How does an antibody grip a patch of small, mostly nonpolar residues bordered by both acidic and basic side chains? That is the problem posed by this site on a helix-turn-helix DNA binding domain protein from an unclassified Caudoviricetes virus. Every structure and binding effect described here is computed, not measured in a laboratory.

Target sequence: MSTAPELSYDEIAALVGVSADTIRTYQKRAVANRRAGAPRPTDLPEPRRRVGQSPLWDGDEISEWIKARENRALAAREASA

Starting antibody Fv: VH: QVQLVQSGAEVKKPGSSVKVSCKASGGSISDHVVSWVRQAPGQGLEWMGWIFIEFGSTNYAQKFQGRVIITADESSNTAYMELNSLKSEDTAVYYCAKFEGKDDDDDDDGVDEYDIIWGQGTMVTVSS VL: DIVLTQTPLSLPVSLGDQASISCRSSQSPYNKFDISLVHWYLQKPGQSPKLLIYKRFNRASGVPDRFSGSGSGTDFTLKISRVEAEDLGVYFCSQIGLGPGITFGAGTKLELK

Here is the predicted structure of the unmutated complex.
């Protein structure tokens, strides 16, 4: 069965239009939240696997992550209005 | 404020190559994706490829695979697009465009400042 | 590959009119990894494109509030509540696709009647 593409760090950063430092920050924060038992919908999801030292993410999980960030931005915008 | 300044217009013969430069000032060429986009006269925008220098990665549109080479020189803060085997259909204005996303570090809500900065464009004319 | 279909291709207006431009994606950005990264640009005559709306509904810095973006699923809309002379030009939408890359709509020329 066809599956969603796997995405590397650079592909995710390009997709959402952020810097290399920013996407690394998202990963650090997501790891810390998972370790604390408090993962958030806006946290970068866990990588599905690695090729060497390079993590790869599931494309569908990244799509859901982007939706979660957008939903949070909409909620914040509505609260301040 | 980041600005992108491109090299000047070029007139080329079919079968030759062109290399267009895109120099950043007021910020780094390397920290975000830089795309190359062209526009034939009276036509829409066509994505050619991108480079993400800090990750050492490039991606090319299928149409240009094998003819386009996108490179950068961090020491001069400049990206380059080379298009080979030129045809009259390659006559266009060529743009570089750089993402400028800025994370809001106060919170993880994902609300950022965001922009896409475009160079002024480089006219490349291919004529026999 | 994603195809973005813009309508109309030409939009004649009078100053002060409301204008509405449509961008339809062949794939839903919410159901694929290339989600709400639908952006809108204005290219004024003789100029480079300039970002107006990013990520569907966010106005870029310095963009007047008469510009608004909306949409969901595969259908996205740019609205201008009251057209001014400085708004004339060609409007493009864009989206990042499943194989890395950017797709643009064909453009909508906003011009005086």
């Amino acid at each position: 069965m066809s599956t969603a593409p796997e995405l590397s760090y650079d592909e995710i950063a390009a997709l959402v239009g952020v810097s290399a430092d920013t996407i690394r920050t998202y990963q650090k924060r997501a790891v810390a939240n998972r370790r604390a038992g408090a993962p958030r919908p806006t946290d970068l999801p866990e990588p599905r696997r690695r090729v060497g030292q390079s993590p790869l993410w599931d494309g569908d999980e990244i799509s859901e992550w982007i939706k979660a960030r957008e939903n949070r931005a909409l909620a914040a915008r509505e609260a301040s209005a | 404020q980041v600005q992108l300044v491109q090299s000047g217009a070029e007139v080329k013969k079919p079968g030759s190559s062109v290399k267009v430069s895109c120099k950043a000032s007021g910020g780094s060429i390397s920290d975000h994706v830089v795309s190359w986009v062209r526009q034939a006269p009276g036509q829409g925008l066509e994505w050619m490829g991108w480079i993400f220098i800090e990750f050492g990665s490039t991606n090319y549109a299928q149409k240009f695979q094998g003819r386009v080479i996108i490179t950068a020189d961090e020491s001069s803060n400049t990206a380059y697009m080379e298009l080979n085997s030129l045809k009259s259909e390659d006559t266009a204005v060529y743009y570089c465009a750089k993402f400028e996303g800025k994370d809001d570090d106060d919170d993880d809500d994902g609300v950022d400042e965001y922009d896409i900065i475009w160079g002024q464009g480089t006219m490349v004319t291919v004529s026999s | 590959d994603i195809v973005l279909t813009q309508t109309p291709l030409s939009l004649p207006v009078s100053l002060g009119d409301q204008a509405s431009i449509s961008c339809r994606s062949s794939q839903s950005p919410y159901n694929k990894f290339d989600i709400s990264l639908v952006h809108w640009y204005l290219q004024k005559p003789g100029q480079s494109p300039k970002l107006l709306i990013y990520k569907r509904f966010n106005r870029a810095s310095g963009v007047p509030d008469r510009f608004s973006g909306s949409g969901s699923g595969t259908d996205f809309t740019l609205k201008i509540s009251r057209v001014e002379a400085e708004d004339l030009g060609v409007y493009f939408c864009s989206q990042i696709g499943l194989g890395p890359g950017i797709t643009f709509g064909a453009g909508t020329k906003l011009e005086l009647k």

Numbering is sequential along each chain. Antibody residues are marked heavy-chain or light-chain, and unmarked residues belong to the target. Each mutant is compared with its parent, the best design so far.

## Mutant 1

Light-chain p.Tyr30Arg/p.Phe33Tyr replaces a CDR-L1 tyrosine with no stable contact and a phenylalanine resting on Pro5 and Gly59. Grafting the pair onto the parent leaves its predicted grip unchanged, so neither is kept. The arginine grazes Pro5 and the new tyrosine meets Asp60, Ser63 and Glu64, apparently an even trade.

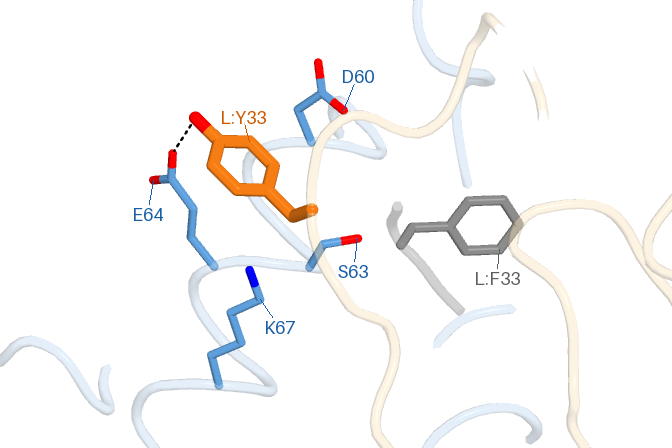
Light-chain p.Phe33Tyr, with the superposed old side chain gray, the new one orange, and target Asp60, Ser63 and Glu64 blue. In every panel, a dashed line is a polar contact in that particular model; some don't hold up in repeat predictions, and the text doesn't count them.

## Mutant 2

Heavy-chain p.Asp112Asn/light-chain p.Ser36Ala alters an aspartate brushing Arg69 and a serine hydrogen-bonded to Glu70. This is expected to weaken binding. The asparagine finds no lasting partner, and the alanine touches Glu70 but lacks the hydroxyl to bond with it, a plausible cost.

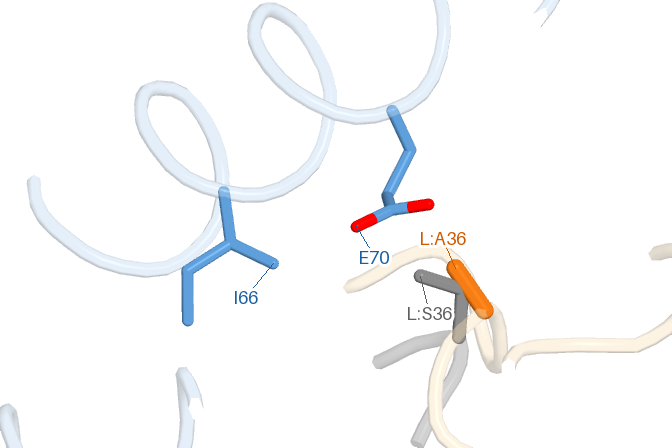
Light-chain p.Ser36Ala beside target Ile66 and Glu70.

## Mutant 3

Heavy-chain p.Ser57Trp/light-chain p.Phe33Ala enlarges a CDR-H2 serine hydrogen-bonded to Asp10 and removes the ring against Pro5 and Gly59. This mutant is predicted to bind far less favorably than the parent. No reliable pose emerges, so crowding by tryptophan and lost packing at alanine remain guesses.

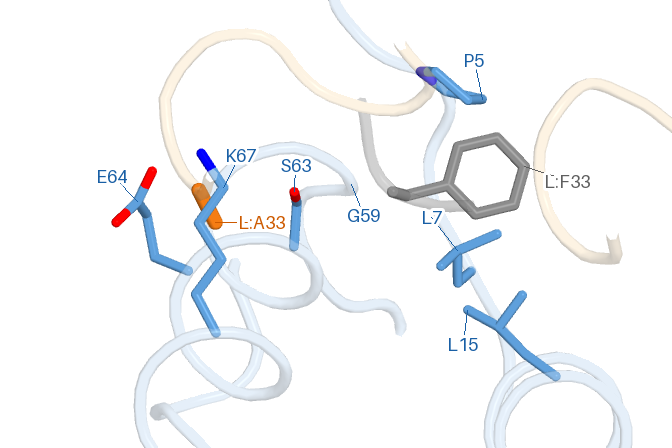
Light-chain p.Phe33Ala, overlaid on the parent's pose, near target Pro5, Gly59 and Ser63.

## Mutant 4

Heavy-chain p.Phe99Gln/p.Asp108Asn changes two CDR-H3 residues, a ring lying on Gly17 and an aspartate skimming Arg29, Arg40, Thr42, Asp43 and Arg72. Adding them improves the modelled grip, and both carry forward. The glutamine hydrogen-bonds to the Ala14 backbone, while the asparagine only brushes Arg29 and Thr42. An amide may suit exposed backbone better than a ring does, though neither replacement is tested alone.

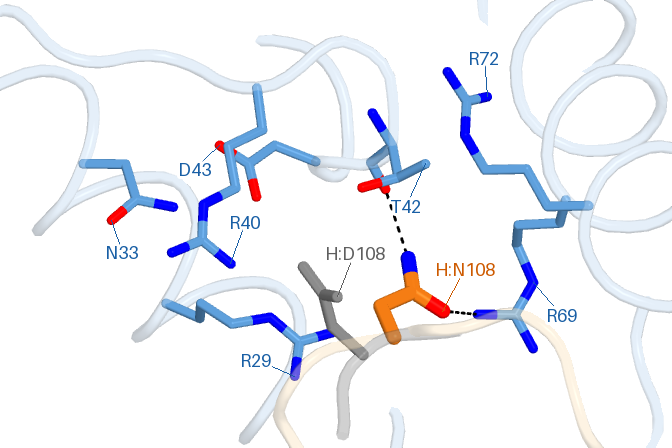
Heavy-chain p.Asp108Asn among target Arg29, Thr42, Asp43 and Arg72.

## Mutant 5

Heavy-chain p.Glu54Asn/light-chain p.Gly99Arg replaces a glutamate against Ala20, close to like-charged Asp21, and a CDR-L3 glycine grazing Pro5. The pair is expected to weaken binding. The arginine forms a salt bridge with Glu11, but the asparagine disengages and heavy-chain Asp31 loses its backbone bond to Ala20. Loosening there may outweigh the new bridge.

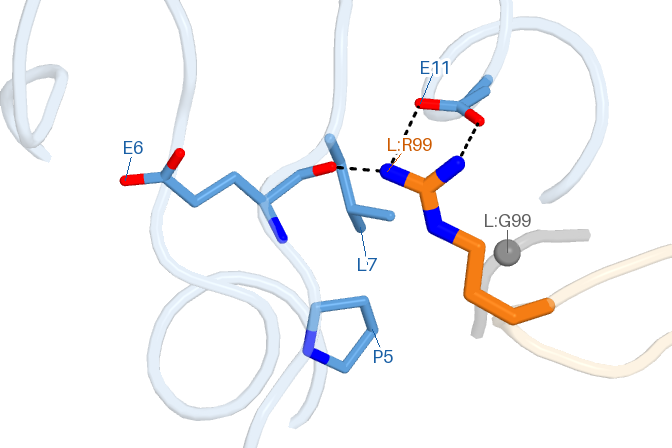
Light-chain p.Gly99Arg near target Pro5, Leu7 and Glu11.

## Mutant 6

Heavy-chain p.Asp31Leu/p.Gly101Gln changes residues whose backbones hydrogen-bond to those of Ala20 and Gly17, respectively. The simulated complex is less favorable than the parent's. Leucine keeps its bond, but glutamine exchanges the Gly17 bond for contact with Val18. Glycine's flexibility may be what lets the backbones meet.

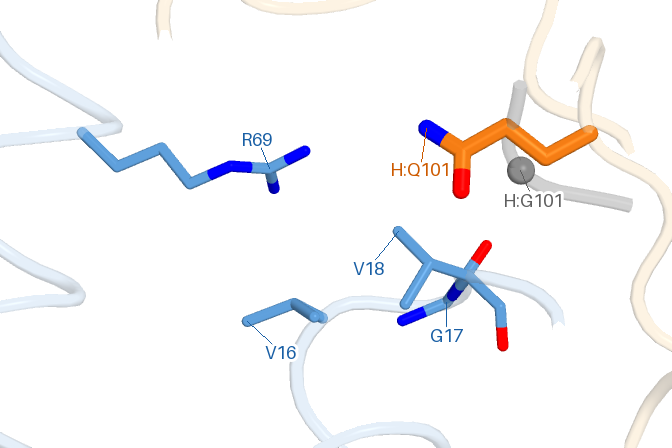
Heavy-chain p.Gly101Gln beside target Val16, Gly17 and Val18.

## Mutant 7

Heavy-chain p.Val33Ile/light-chain p.Phe33Leu replaces a CDR-H1 valine on Ala14 and a phenylalanine that has no stable contact in this parent. Together they tighten the predicted grip, and both are kept. Isoleucine still covers Ala14, leucine settles against Gly59 and Ser63, and light-chain Ile35 also reaches Ser63. These branched side chains probably fit the helical surfaces more closely.

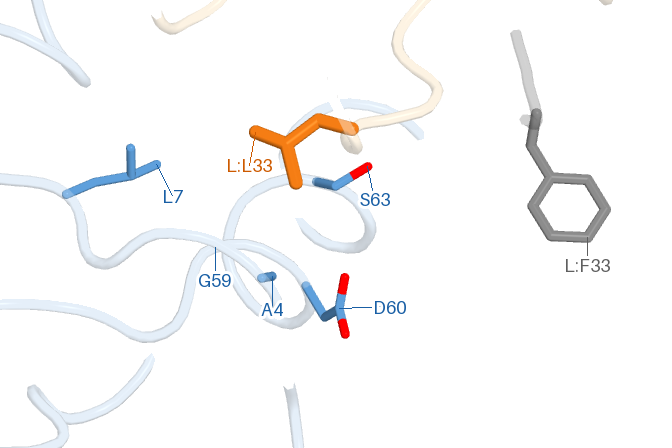
Light-chain p.Phe33Leu, with the parent superposed, near target Leu7, Gly59 and Ser63.

## Mutant 8

Heavy-chain p.Tyr114Arg/light-chain p.Arg59Tyr replaces a ring on Gly17 and an arginine near like-charged Arg77. Weaker binding is expected. The new tyrosine removes that pairing, but the new arginine, while bonding to the Gly17 backbone, approaches Arg69. Repulsion may simply have moved somewhere more costly.

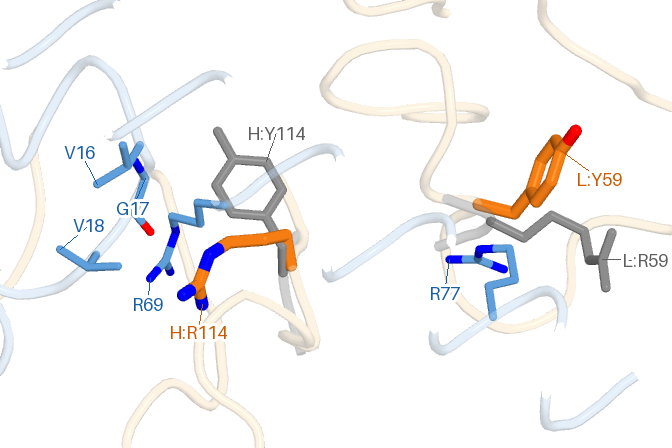
Heavy-chain p.Tyr114Arg/light-chain p.Arg59Tyr with target Gly17, Arg69 and Arg77.

## Mutant 9

Heavy-chain p.Asn108Asp/light-chain p.Gly99Arg changes an asparagine now engaging Tyr26, Thr42 and Arg72, and a glycine without a steady partner. In the modelled complex, this mutant binds about as favorably as the parent, which is retained. Arginine bridges to Glu11, while aspartate gives up Tyr26 and the hydrogen bond to Thr42. Gains and losses may cancel.

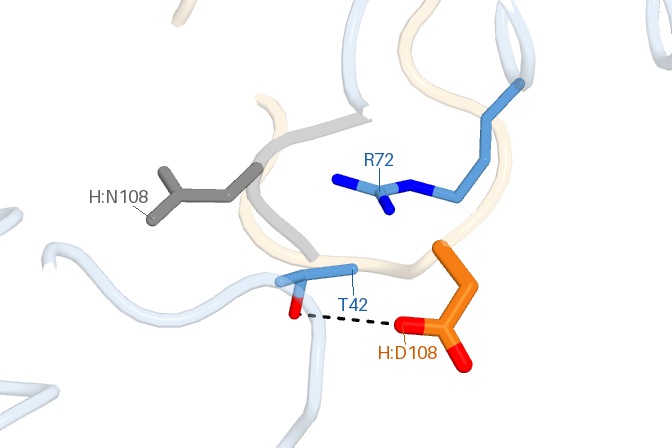
Heavy-chain p.Asn108Asp, with the parent superposed, beside target Thr42 and Arg72.

## Mutant 10

Heavy-chain p.Gln99Val/p.Asp103Tyr replaces hydrogen-bond partners of the Ala14 backbone and Tyr26. Grafting these onto the parent loosens its modelled grip. Valine rests on Gly17 and tyrosine on Thr22, with neither bond preserved, and contacts at Ala20 and Arg24 also disappear. Packing seems a poor substitute for these polar interactions.

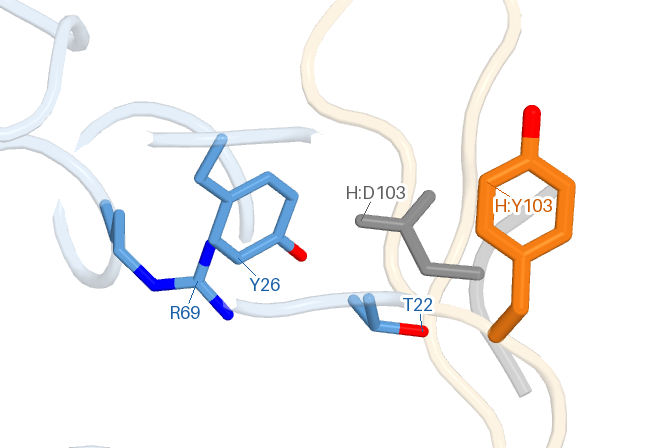
Heavy-chain p.Asp103Tyr near target Thr22, Tyr26 and Arg69.

## Mutant 11

Heavy-chain p.Phe52Tyr/p.Gly110Asp adds a hydroxyl to the CDR-H2 ring covering Asp10, Ala13 and Ala20, and a charge where glycine grazes Arg69. This is expected to weaken binding greatly. Tyrosine bonds to the Val18 and Ala20 backbones but stays packed only against Ala13, while aspartate touches Arg72. The hydroxyl may displace a well-seated ring, and losing glycine may strain CDR-H3.

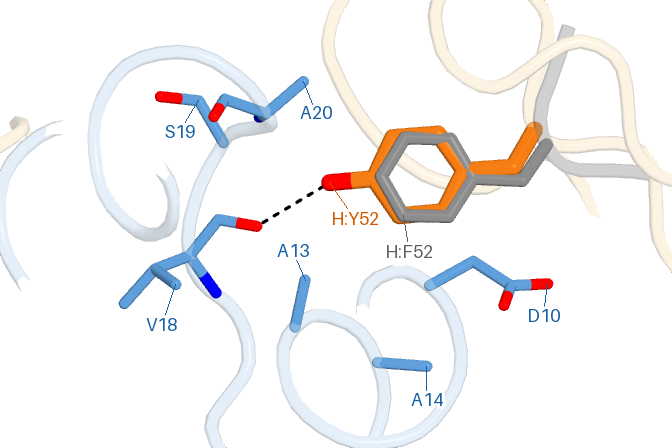
Heavy-chain p.Phe52Tyr among target Asp10, Ala13, Val18 and Ala20.

## Mutant 12

Heavy-chain p.Phe55Ile/light-chain p.Lys55Trp replaces a ring spanning Tyr9, Asp10, Ala20, Ile23 and Arg24, and a lysine bonded to the Val16 backbone near Arg69. Predicted binding is less favorable than the parent's. Isoleucine reaches only Tyr9 and Ala20. Tryptophan lies against Val16 and bonds to the Leu15 backbone, apparently without making up for the lost coverage.

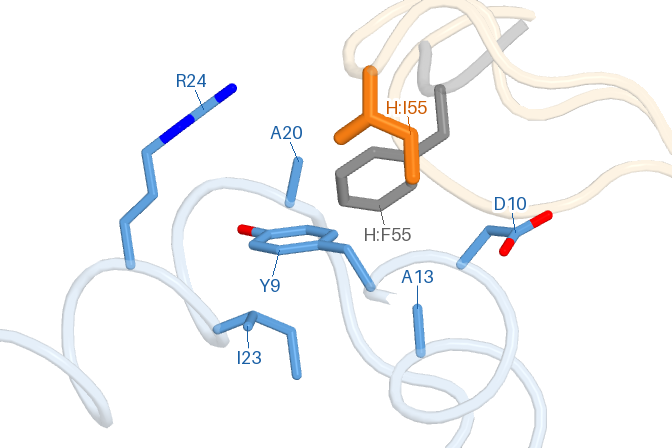
Heavy-chain p.Phe55Ile beside target Tyr9, Ala20, Ile23 and Arg24.

## Mutant 13

Heavy-chain p.Asp112Met/light-chain p.Gly99Arg changes two residues currently lacking stable contacts. The pair improves the predicted grip and carries forward. Methionine brushes Val16, Gly17, Val18 and Arg69, and arginine bridges to Glu11. Heavy-chain Asp103 gains a salt bridge with Arg69, and light-chain Lys55 takes over the Glu70 bridge from light-chain Arg56. The same arginine brings no net gain in mutants 5 and 9, so its accompanying replacement probably matters.

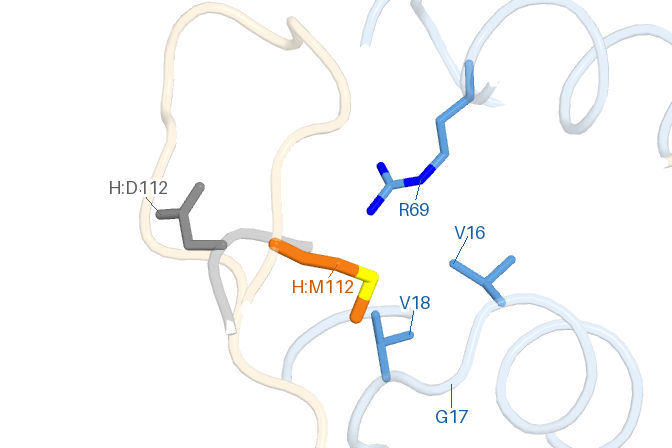
Heavy-chain p.Asp112Met near target Val16, Gly17, Val18 and Arg69.

## Mutant 14

Heavy-chain p.Ile33Met/p.Tyr114Asp replaces the side chains covering Ala14 and Gly17. Binding is expected to weaken. Methionine retains Ala14, but aspartate only skims Val16 and Gly17, and light-chain Lys55 loses its bridge to Glu70. Removing the ring from Gly17 is a likely cost.

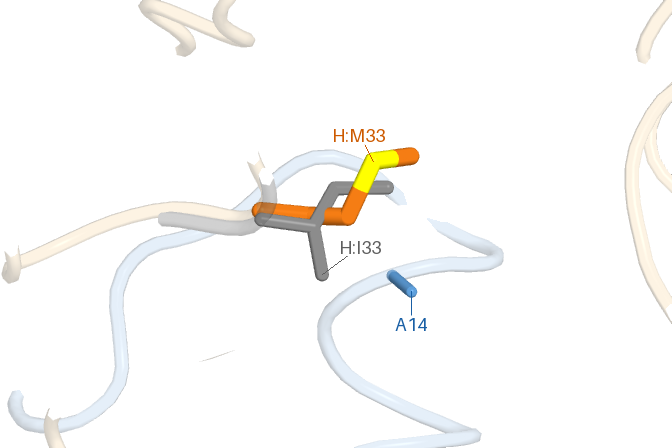
Heavy-chain p.Ile33Met beside target Ala14.

## Mutant 15

Heavy-chain p.Gln99Arg/light-chain p.Arg99Gly replaces the partners of the Ala14 backbone and Glu11. This mutant is predicted to bind less favorably than the parent. Glycine merely grazes Leu7, and the new arginine bonds to the Gly17 backbone instead. Losing both original links, along with bonds to Ala20 and Arg24, plausibly explains the decline.

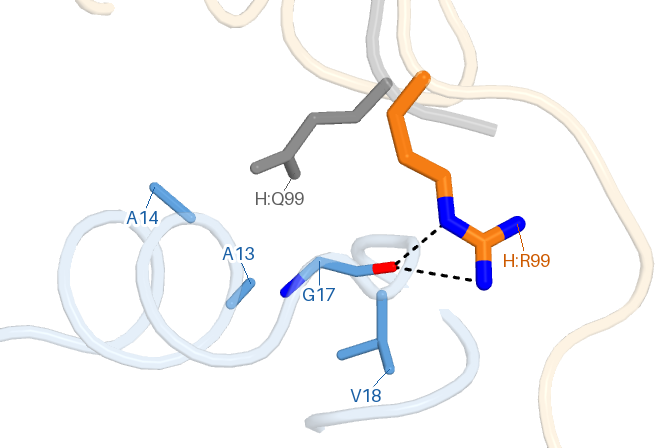
Heavy-chain p.Gln99Arg near target Ala14 and Gly17.

## Mutant 16

Heavy-chain p.Phe52Met/light-chain p.Asp34Trp replaces the ring over Asp10, Ala13 and Ala20, and an aspartate brushing Ser63 and Lys67. Introducing both loosens the computed grip. Methionine misses Ala13, and tryptophan scarcely reaches Ser63. A flexible chain may cover this patch less fully than a flat ring.

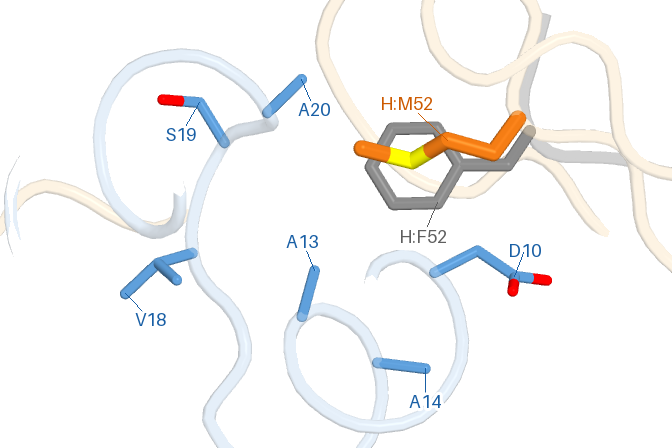
Heavy-chain p.Phe52Met among target Asp10, Ala13 and Ala20.

## Mutant 17

Heavy-chain p.Tyr114Trp/light-chain p.Gly97Leu enlarges the ring on Gly17 and a glycine grazing Leu15. This is expected to weaken binding. Tryptophan adds a bond to the Gly17 backbone and leucine gains nothing, while heavy-chain Gln99 releases Ala14 and heavy-chain Asp103 releases Tyr26 and Arg69. The added bulk may unsettle CDR-H3.

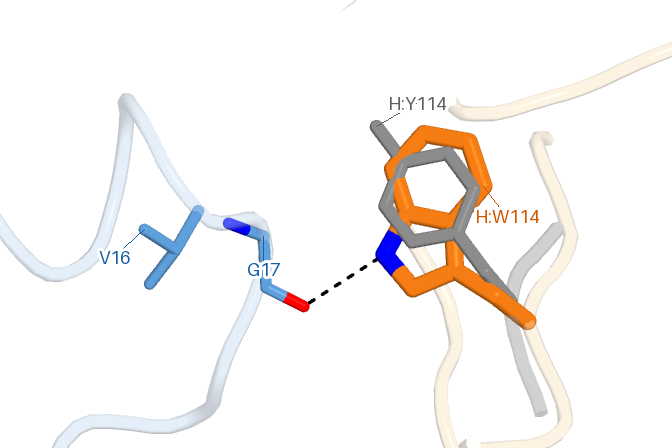
Heavy-chain p.Tyr114Trp beside target Val16 and Gly17.

## Mutant 18

Heavy-chain p.Phe52Tyr/p.Gln99Arg revisits the ring on Asp10, Ala13 and Ala20, and the amide bonded to Ala14. The simulated complex is less favorable than the parent's. Tyrosine bonds to the Val18 backbone but leaves Ala20, and arginine switches to the Gly17 backbone. As in mutants 11 and 15, new hydrogen bonds seem not to repay the displaced contacts.

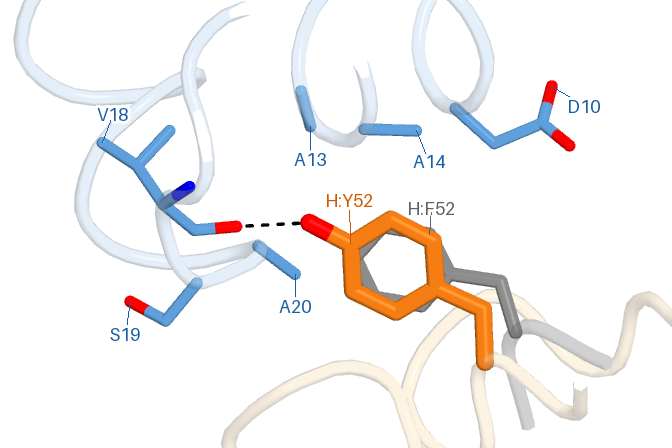
Heavy-chain p.Phe52Tyr near target Ala13, Ala14, Val18 and Ala20.

## What the target asks for

Mutant 13 is the best design, predicted to bind far better than the start, with a confidently modelled interface. It carries heavy-chain p.Val33Ile/p.Phe99Gln/p.Asp108Asn/p.Asp112Met and light-chain p.Phe33Leu/p.Gly99Arg.

Final sequences: VH: QVQLVQSGAEVKKPGSSVKVSCKASGGSISDHIVSWVRQAPGQGLEWMGWIFIEFGSTNYAQKFQGRVIITADESSNTAYMELNSLKSEDTAVYYCAKQEGKDDDDDNDGVMEYDIIWGQGTMVTVSS VL: DIVLTQTPLSLPVSLGDQASISCRSSQSPYNKLDISLVHWYLQKPGQSPKLLIYKRFNRASGVPDRFSGSGSGTDFTLKISRVEAEDLGVYFCSQIGLRPGITFGAGTKLELK

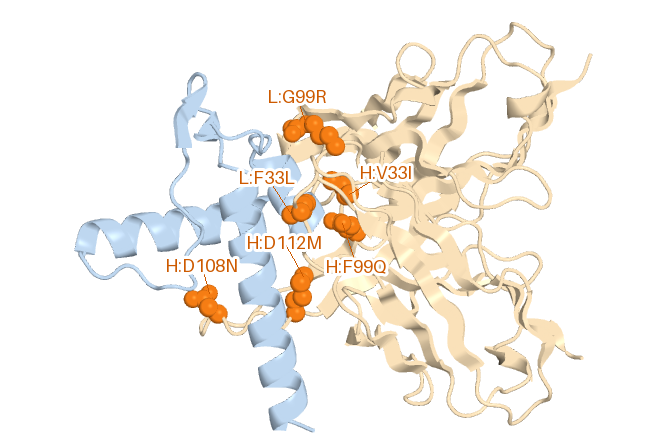
The final complex, with the target pale blue, the antibody pale orange and side chains differing from the start as orange spheres.

Because the replacements come in pairs, preferences at single positions are inferences. The predictions favor nonpolar cover over the target's small residues: heavy-chain Phe52 and Phe55 around Ala13 and Ala20, heavy-chain Ile33 and Trp50 on Ala14, and heavy-chain Tyr114 on Gly17. Alongside, they favor aliphatic light-chain Leu33 against Leu15 and Ser63.

For polar contacts, they favor amides at heavy-chain 99 and 108, facing the Ala14 backbone and Thr42, and an acid at heavy-chain 103 for Tyr26 and Arg69. Light-chain Arg99 opposite Glu11 is favored in combination with heavy-chain Met112.

The predictions argue against altering the phenylalanines of CDR-H2, adding bulk at heavy-chain Ser57 or Gly101, or placing either charge at heavy-chain 114. Above all, they discourage gaining a hydrogen bond or salt bridge at the expense of the contacts around Ala14 and Ala20.